Student: A tryptophan on one strand of the target lies against the binder's helices. The target is a YkgJ family cysteine cluster protein from Thermofilum, or possibly one domain of it, and the binder is an 80-residue miniprotein.

Target sequence: MEELKIDCRVNGRLCGKCCYKAVVPLTRRDIERITSRGYRFEDFAEYRAGVPVLKNVDSHCVFLDPTTNACTIYEDRPTACRLYPLAYSPKLWVHVDPACPKAGEVPKEAVVRLASRVLDYYEEVKRDWLLDSQYEST

Starting binder: SEDFFSAFEDELGRKVFDAAFDIHKKVIKNNLNLEEFRAKMEKKLEQMSPEEREAFSEMEDDLEEGFKAFSELLEEADEQ

This is the structural model for those sequences.
């Protein structure tokens, strides 16, 4: 269960930038983990294009405390949040999201080491919400 | 720059994203070389509709650039 470890403090304060205007797809396991802590799905998630994503309130993740920029569910945060700033796109492949102020601190070795984990997360999102059940038989 | 959901708001875009993703997954997980990568692209194009092939072909240069960039990343990681 490997995750990217980044010091998210900028000038001694939590950054919180990744939690503003956040688009965070949730796996079934993410949802189960969060609901098992007593949260209701309708309070923290909404659907976008058939995929559940974290809700935003006032342009930030529902779980962000805007006074401290801390995640109120840090120990149970979604898989995407454990891998950020690692991301995937067809043009850039597995890469570091340049929007993160700490992007330059991510070692190239960590990108290579965690690349399969990033792909596994995207595969899990697709499998959970986007694949036809008959196609999944193999 | 494209995010995960701009690709899924359009059915054609979703199919193109999925095809590229499948190739990248195979390259990374199986450590494919350039010749093998190109073979995977060609095979994927054969499986596509004409509309999908046209949209995917617009990305072919980007996909090869991504392969090269990732290969360079692998080389740099080994040097550390």
């Amino acid at each position: 269960m490997e995750e990217l470890k980044i010091d998210c403090r900028v000038n001694g304060r939590l950054c919180g930038k990744c939690c503003y205007k956040a688009v965070v797809p949730l796996t079934r396991r993410d949802i189960e983990r969060i609901t098992s802590r007593g949260y209701r799905f309708e309070d923290f998630a909404e659907y976008r294009a058939g995929v559940p994503v974290l809700k935003n309130v006032d342009s930030h993740c529902v779980f962000l405390d805007p006074t401290t920029n801390a995640c109120t569910i840090y120990e149970d945060r979604p898989t995407a949040c454990r891998l950020y700033p690692l991301a995937y796109s067809p043009k850039l492949w597995v890469h570091v999201d340049p929007a993160c102020p700490k992007a330059g601190e991510v070692p190239k070795e960590a990108v290579v080491r965690l690349a399969s984990r990033v792909l596994d997360y995207y595969e899990e999102v697709k499998r959970d919400w986007l694949l036809d059940s008959q196609y999944e038989s193999t | 720059s494209e995010d995960f959901f701009s690709a899924f708001e359009d059915e054609l875009g979703r199919k193109v994203f999925d095809a590229a993703f499948d190739i990248h997954k195979k390259v990374i997980k199986n450590n494919l070389n350039l010749e093998e990568f190109r073979a995977k692209m060609e095979k994927k194009l054969e499986q596509m509709s004409p509309e999908e092939r046209e949209a995917f072909s617009e990305m072919e240069d980007d996909l090869e650039e991504g392969f090269k960039a990732f290969s360079e990343l692998l080389e740099e990681a080994d040097e550390q």

How do they meet?

Tutor: Every structure and outcome here is computed, with nothing measured in an assay. That tryptophan, W93, touches binder helices 2 and 4. Helix 2 also crosses the target's Y88, P90 and L119, helix 4 reaches its K108 and V112, and helix 1 covers its V23 and P25. We compare each mutant with the reference, the best design so far, which is initially the starting binder.

Student: How does Q80R stack up against the reference?

Tutor: Roughly level in predicted binding. The binder's terminal glutamine only grazes target K108 and E109, and arginine finds no lasting partner. Binder S1 gains a backbone hydrogen bond with target V23, but the reference stays.

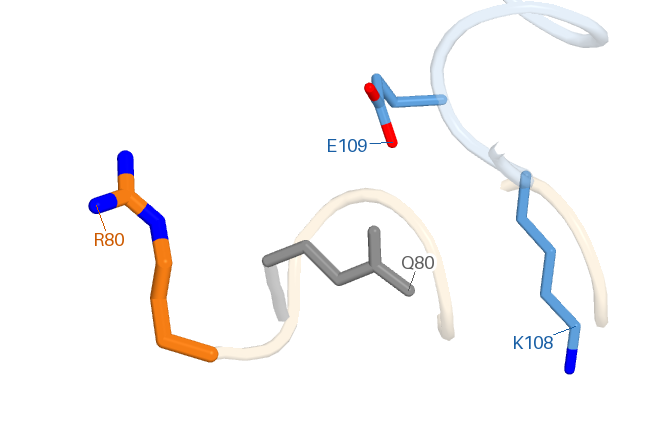
Q80R near target K108 and E109, with the old side chain gray, the new one orange and target residues blue. Only one of the repeated predictions is pictured each time, with dashes for its possible hydrogen bonds; the text follows the consensus of the predictions, so the two can differ.

Student: What would you expect from F5W with L74Y?

Tutor: Roughly unchanged binding is predicted, so neither is kept. In helix 1, tryptophan covers the same target residues as phenylalanine: V23, P25, R48, V51 and V53. In helix 4, tyrosine rests on target V112 as leucine does. Both places seem to accept extra bulk without rewarding it.

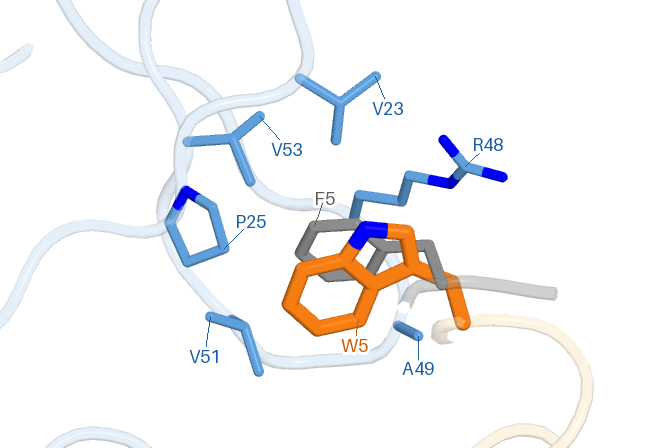
F5W with target V23, P25, R48, V51 and V53.

Student: Suppose I claim that K25R is a better binder in the model. Do you agree?

Tutor: I disagree; it is predicted to be about equal and is set aside. The lysine in helix 2 lies against target L119 and forms a salt bridge with E123. Arginine keeps the charge but only brushes them, which suggests that this particular bridge is dispensable.

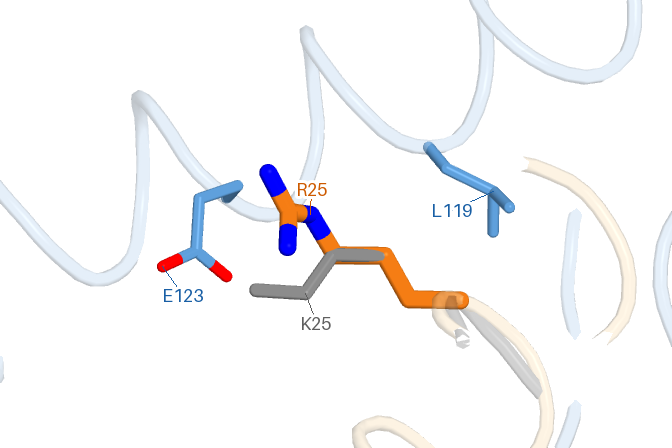
K25R beside target L119 and E123.

Student: Will the target be held less tightly after A20W and H24W?

Tutor: Yes, weaker binding is predicted, though the mutant cannot be placed with confidence. In the reference, A20 of helix 2 skims target Y88, while H24 nestles among Y88, P90 and W93 and hydrogen bonds to both aromatics. Two tryptophans may overcrowd that space, but neither can be blamed alone. Both are dropped.

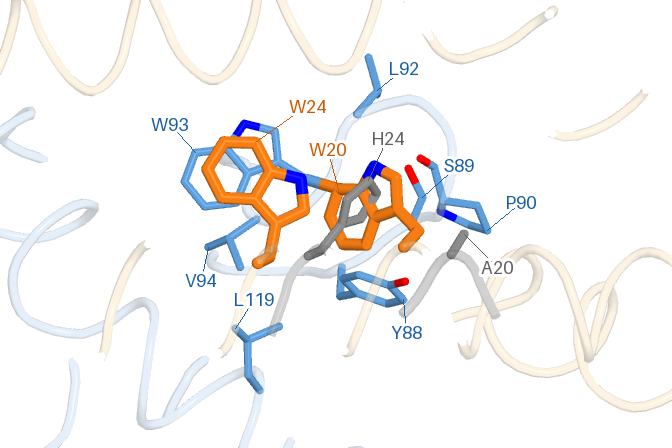
A20W and H24W near target Y88, P90 and W93.

Student: Where does F4H stand against the reference?

Tutor: About level, by prediction. The phenylalanine in helix 1 touches target P25, Y122 and V125, whereas the more polar histidine makes no persistent contact. Binder F17 picks up Y122, perhaps compensating. We keep F4.

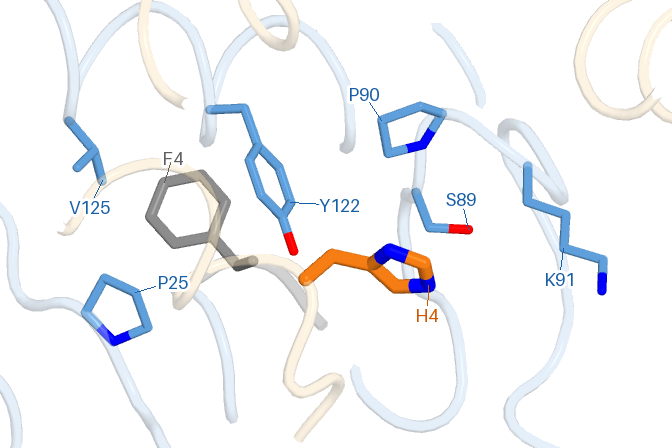
F4H with target P25, Y122 and V125.

Student: What should I expect from V27P and G66F?

Tutor: Expect much weaker binding, with no reliable modelled arrangement, so both are discarded. V27 in helix 2 normally leans on target W93, and G66 in helix 4 sits just beside K91 and W93. Proline may disrupt the helix, and phenylalanine may need room that glycine leaves empty. Either could be responsible.

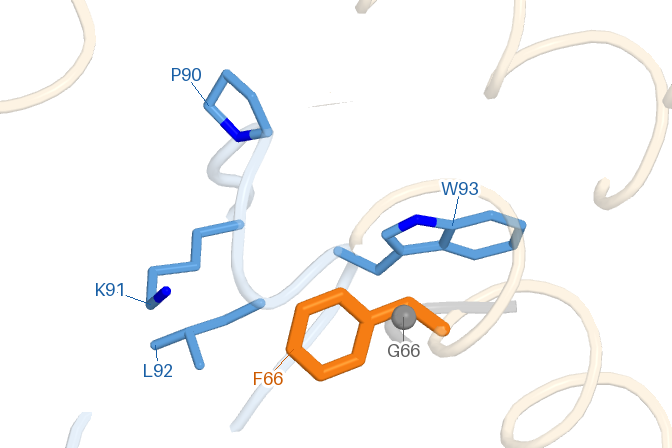
G66F beside target P90, K91, L92 and W93.

Student: My claim is that K29R, M59I, L73P and E76D together improve predicted binding. Agreed?

Tutor: No, the prediction is about equal, and the reference holds. In helix 2, R29 keeps the lysine's salt bridge with target D120 and adds E123. In helix 4, I59 largely lets go of target P90, P73 loses the leucine's contacts with K108, V111 and V112, and the shorter D76 no longer pairs with K108. Binder A69 and F70 gain contacts with K108 and V112 respectively, so gains may offset losses.

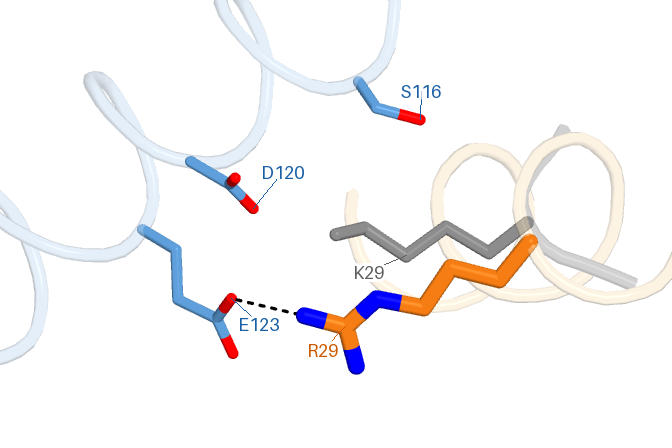
K29R with target S116, D120 and E123.

Student: Does L73I loosen the hold on the target?

Tutor: No, the modelled binding is about equally tight. Isoleucine still touches target K108 and V111 but gives up V112. The exact shape here seems to matter little, and leucine stays.

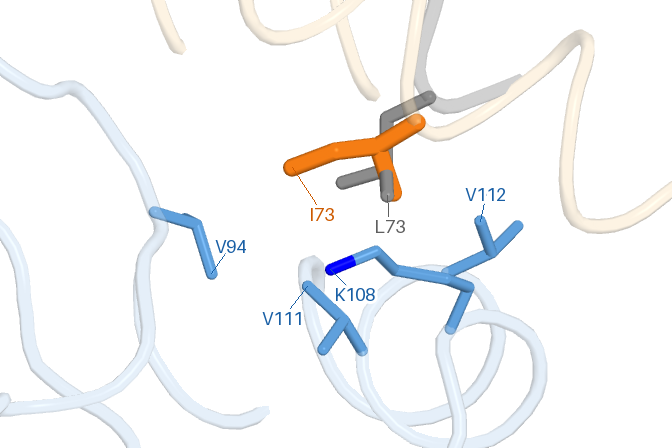
L73I with target K108, V111 and V112.

Student: How does L63Q compare with the reference?

Tutor: It comes out ahead in predicted binding and becomes the new reference. Leucine in helix 4 makes only glancing contact with target P90 and W93, while glutamine hydrogen bonds to the backbone of P90. Its amide can donate to a backbone carbonyl, as leucine cannot, which plausibly helps in this setting.

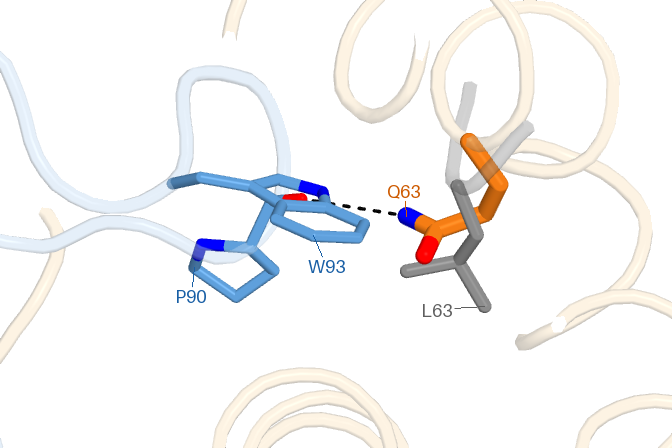
L63Q beside target P90 and W93.

Student: What would you expect on adding F8M and H24A?

Tutor: Stronger predicted binding, and both carry forward. M8 in helix 1 touches target L130 just as phenylalanine does. A24 retains contact with W93 but gives up the histidine's hydrogen bonds and its contacts with Y88 and P90. Binder Q63 trades its P90 bond for contact with W93, and binder E2 gains a salt bridge with target R48. A small residue at 24 may let the helices settle differently, though the pair must share the credit.

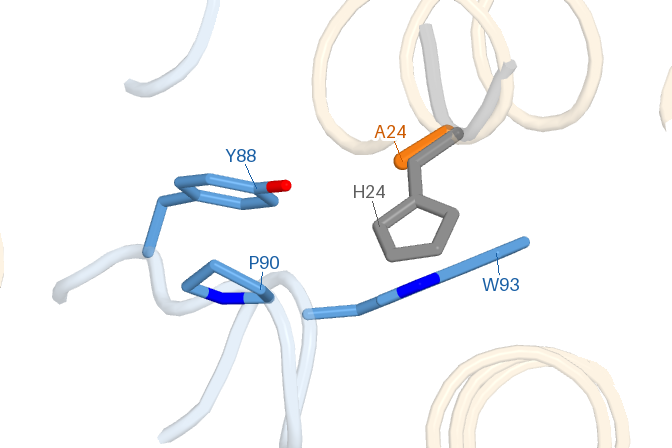
H24A with target Y88, P90 and W93.

Student: I propose that F17Y with A77V is predicted to beat this reference. Do you agree?

Tutor: I agree, it binds better in the model and takes over as the reference. Y17 in helix 2 keeps the ring against target Y88 and P90. V77 in helix 4 adds K108 to the alanine's contacts with E109 and V112. Binder L73 also gains V111 and V112, and binder K29 hydrogen bonds to target S116. Valine may fill that end of the interface better, but its effect is not separated from the tyrosine's.

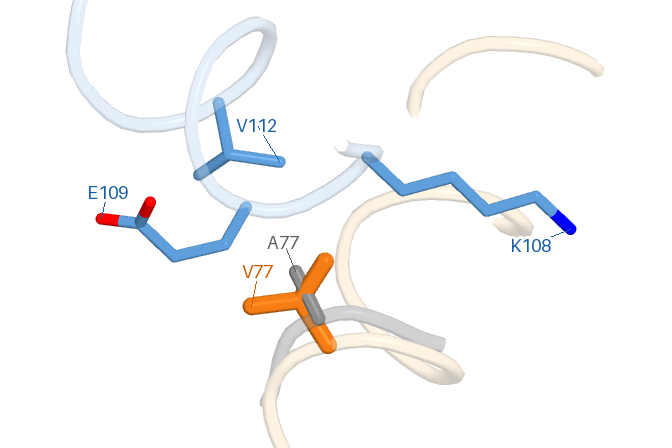
A77V with target K108, E109 and V112.

Student: Is the target bound less tightly after N31G?

Tutor: No, about as tightly, the prediction says. This position is in a binder loop, and neither asparagine nor glycine engages the target consistently. N31 remains.

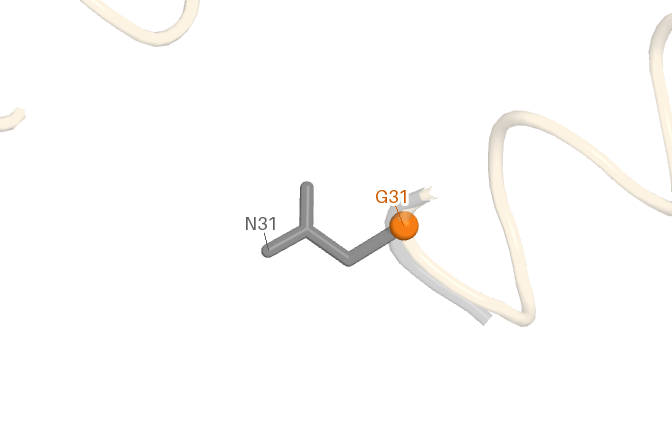
N31G, with no target residue close enough to be drawn.

Student: How does a mutant with R14G, Y17R, K25R and F37Y stack up?

Tutor: Far behind in predicted binding, so none is kept. G14 in helix 2 loses the arginine's hydrogen bond to the backbone of target L130 and its salt bridge with D132. R17 abandons target Y88 and P90. R25 switches its bridge from E123 to D120, while Y37 in helix 3 preserves contact with W93. Since K25R alone changes little in the starting binder, the losses at 14 and 17 are likelier causes.

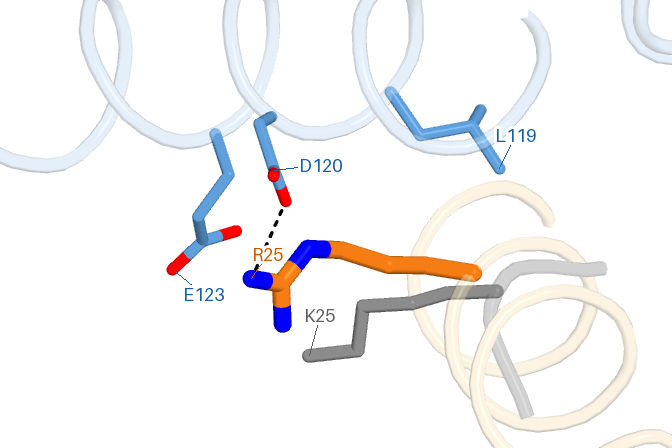
K25R with target L119, D120 and E123.

Student: What do you expect from Y17M and Q63V?

Tutor: Little change in predicted binding, and the reference stands. Methionine holds on to target P90 but loses Y88. Valine cannot make the hydrogen bond that glutamine now forms with W93, and hardly reaches it. Binder D62 and E65 gain contacts with target P90 and K91 respectively, possibly making up the difference.

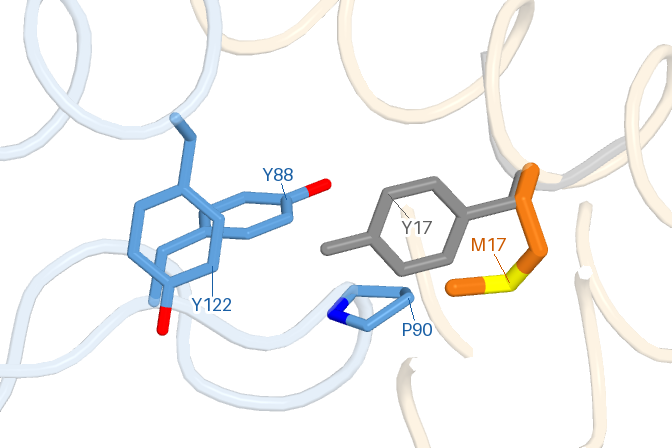
Y17M with target Y88, P90 and Y122.

Student: Say I claim that F4S with Q63M improves modelled binding. Would you agree?

Tutor: No, it is predicted to be about equal and is not adopted. Serine gives up the phenylalanine's current contacts with target V125 and K126. Methionine replaces the glutamine's hydrogen bond with nonpolar contact against P90 and W93. Neither F4 nor Q63 appears indispensable in this background.

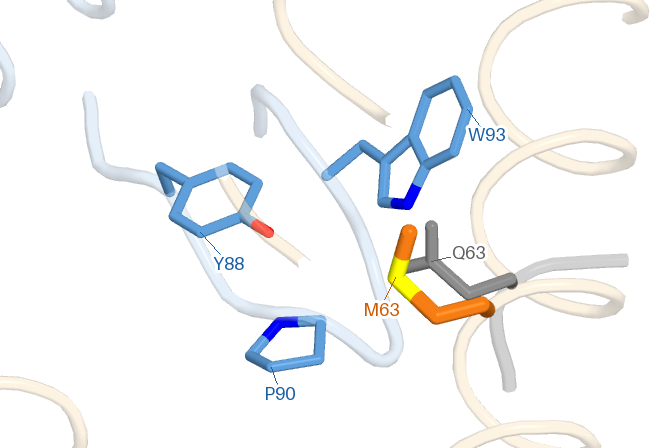
Q63M with target Y88, P90 and W93.

Student: Will R14L and V77G weaken the grip on the target?

Tutor: Yes, the predicted grip is weaker, and both are rejected. Leucine has neither the charge to pair with target D132 nor a side-chain donor for the L130 backbone, and it loses both. Glycine gives up target K108 and V112 and scarcely meets E109. Either loss could matter, although this is another setback in which R14 is missing.

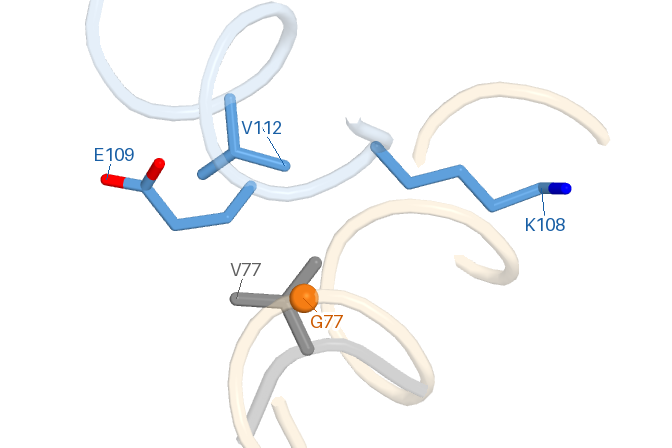
V77G with target K108, E109 and V112.

Student: How do I28V, F67Y, A69R and L74Q together fare against the reference?

Tutor: They move ahead in predicted binding, and all are kept. In helix 2, V28 leaves target W93, retains L119, and gains A115 and S116. In helix 4, Y67 maintains the ring contact with W93, and Q74 largely withdraws from the leucine's contact with V112. R69 reaches the backbone of target L92 with a hydrogen bond, where alanine has no regular partner. That bond and the reseated valine are plausible contributors, but neither is isolated.

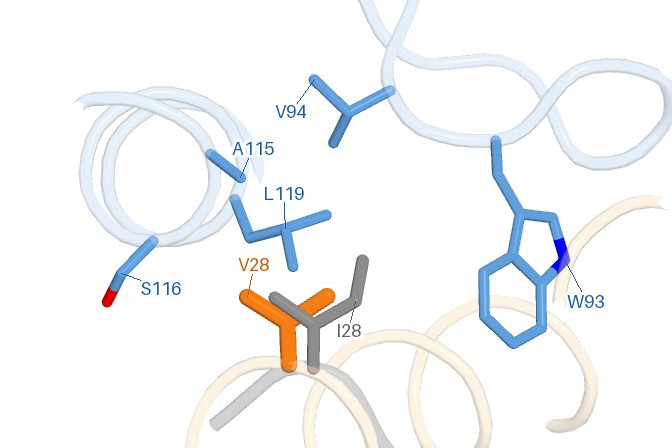
I28V with target W93, A115, S116 and L119.

Student: Which design is best overall?

Tutor: That last mutant, which carries F8M, F17Y, H24A, I28V, L63Q, F67Y, A69R, L74Q and A77V. It is predicted to bind far better than the starting binder, and its interface is modelled with confidence.

Final binder: SEDFFSAMEDELGRKVYDAAFDIAKKVVKNNLNLEEFRAKMEKKLEQMSPEEREAFSEMEDDQEEGYKRFSELQEEVDEQ

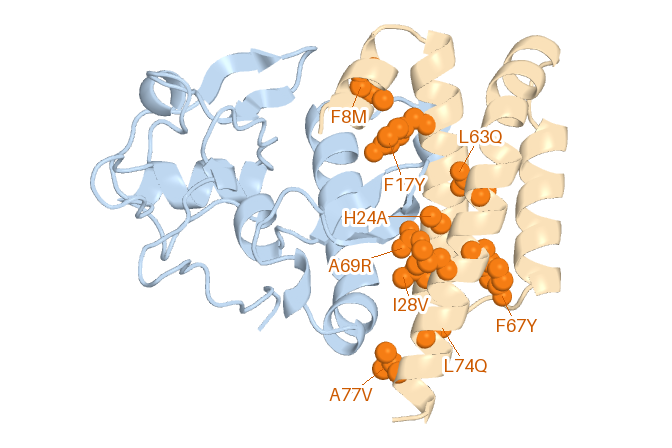
The final complex, with the target pale blue, the binder pale orange and side chains that differ from the start as orange spheres.

Student: So what does this target want from a binder?

Tutor: The predictions favor mostly nonpolar cover around its W93, supplied by binder A24, V27, F37 and Y67. Target Y88 and P90 suit an aromatic or methionine at binder position 17. Binder F21 spans Y88, L119 and Y122, though it is never varied. Binder position 5 covers the V23 and P25 patch with either aromatic tried, while V28 and V77 provide compact packing near L119 and V112.

Among polar residues, the predictions favor keeping binder R14 by target L130 and D132, with R69 reaching the L92 backbone and Q63 bonding to P90 and W93. Only L63Q improves the prediction as a lone substitution, and even that glutamine later proves replaceable. Binder K25 and K29 complement the acidic E123 and D120, with no evident benefit from arginine.

The combinations that fare poorly argue against tryptophans at binder positions 20 and 24, proline at 27 with bulk at 66, and removing R14 along with the packing at 17 or 77.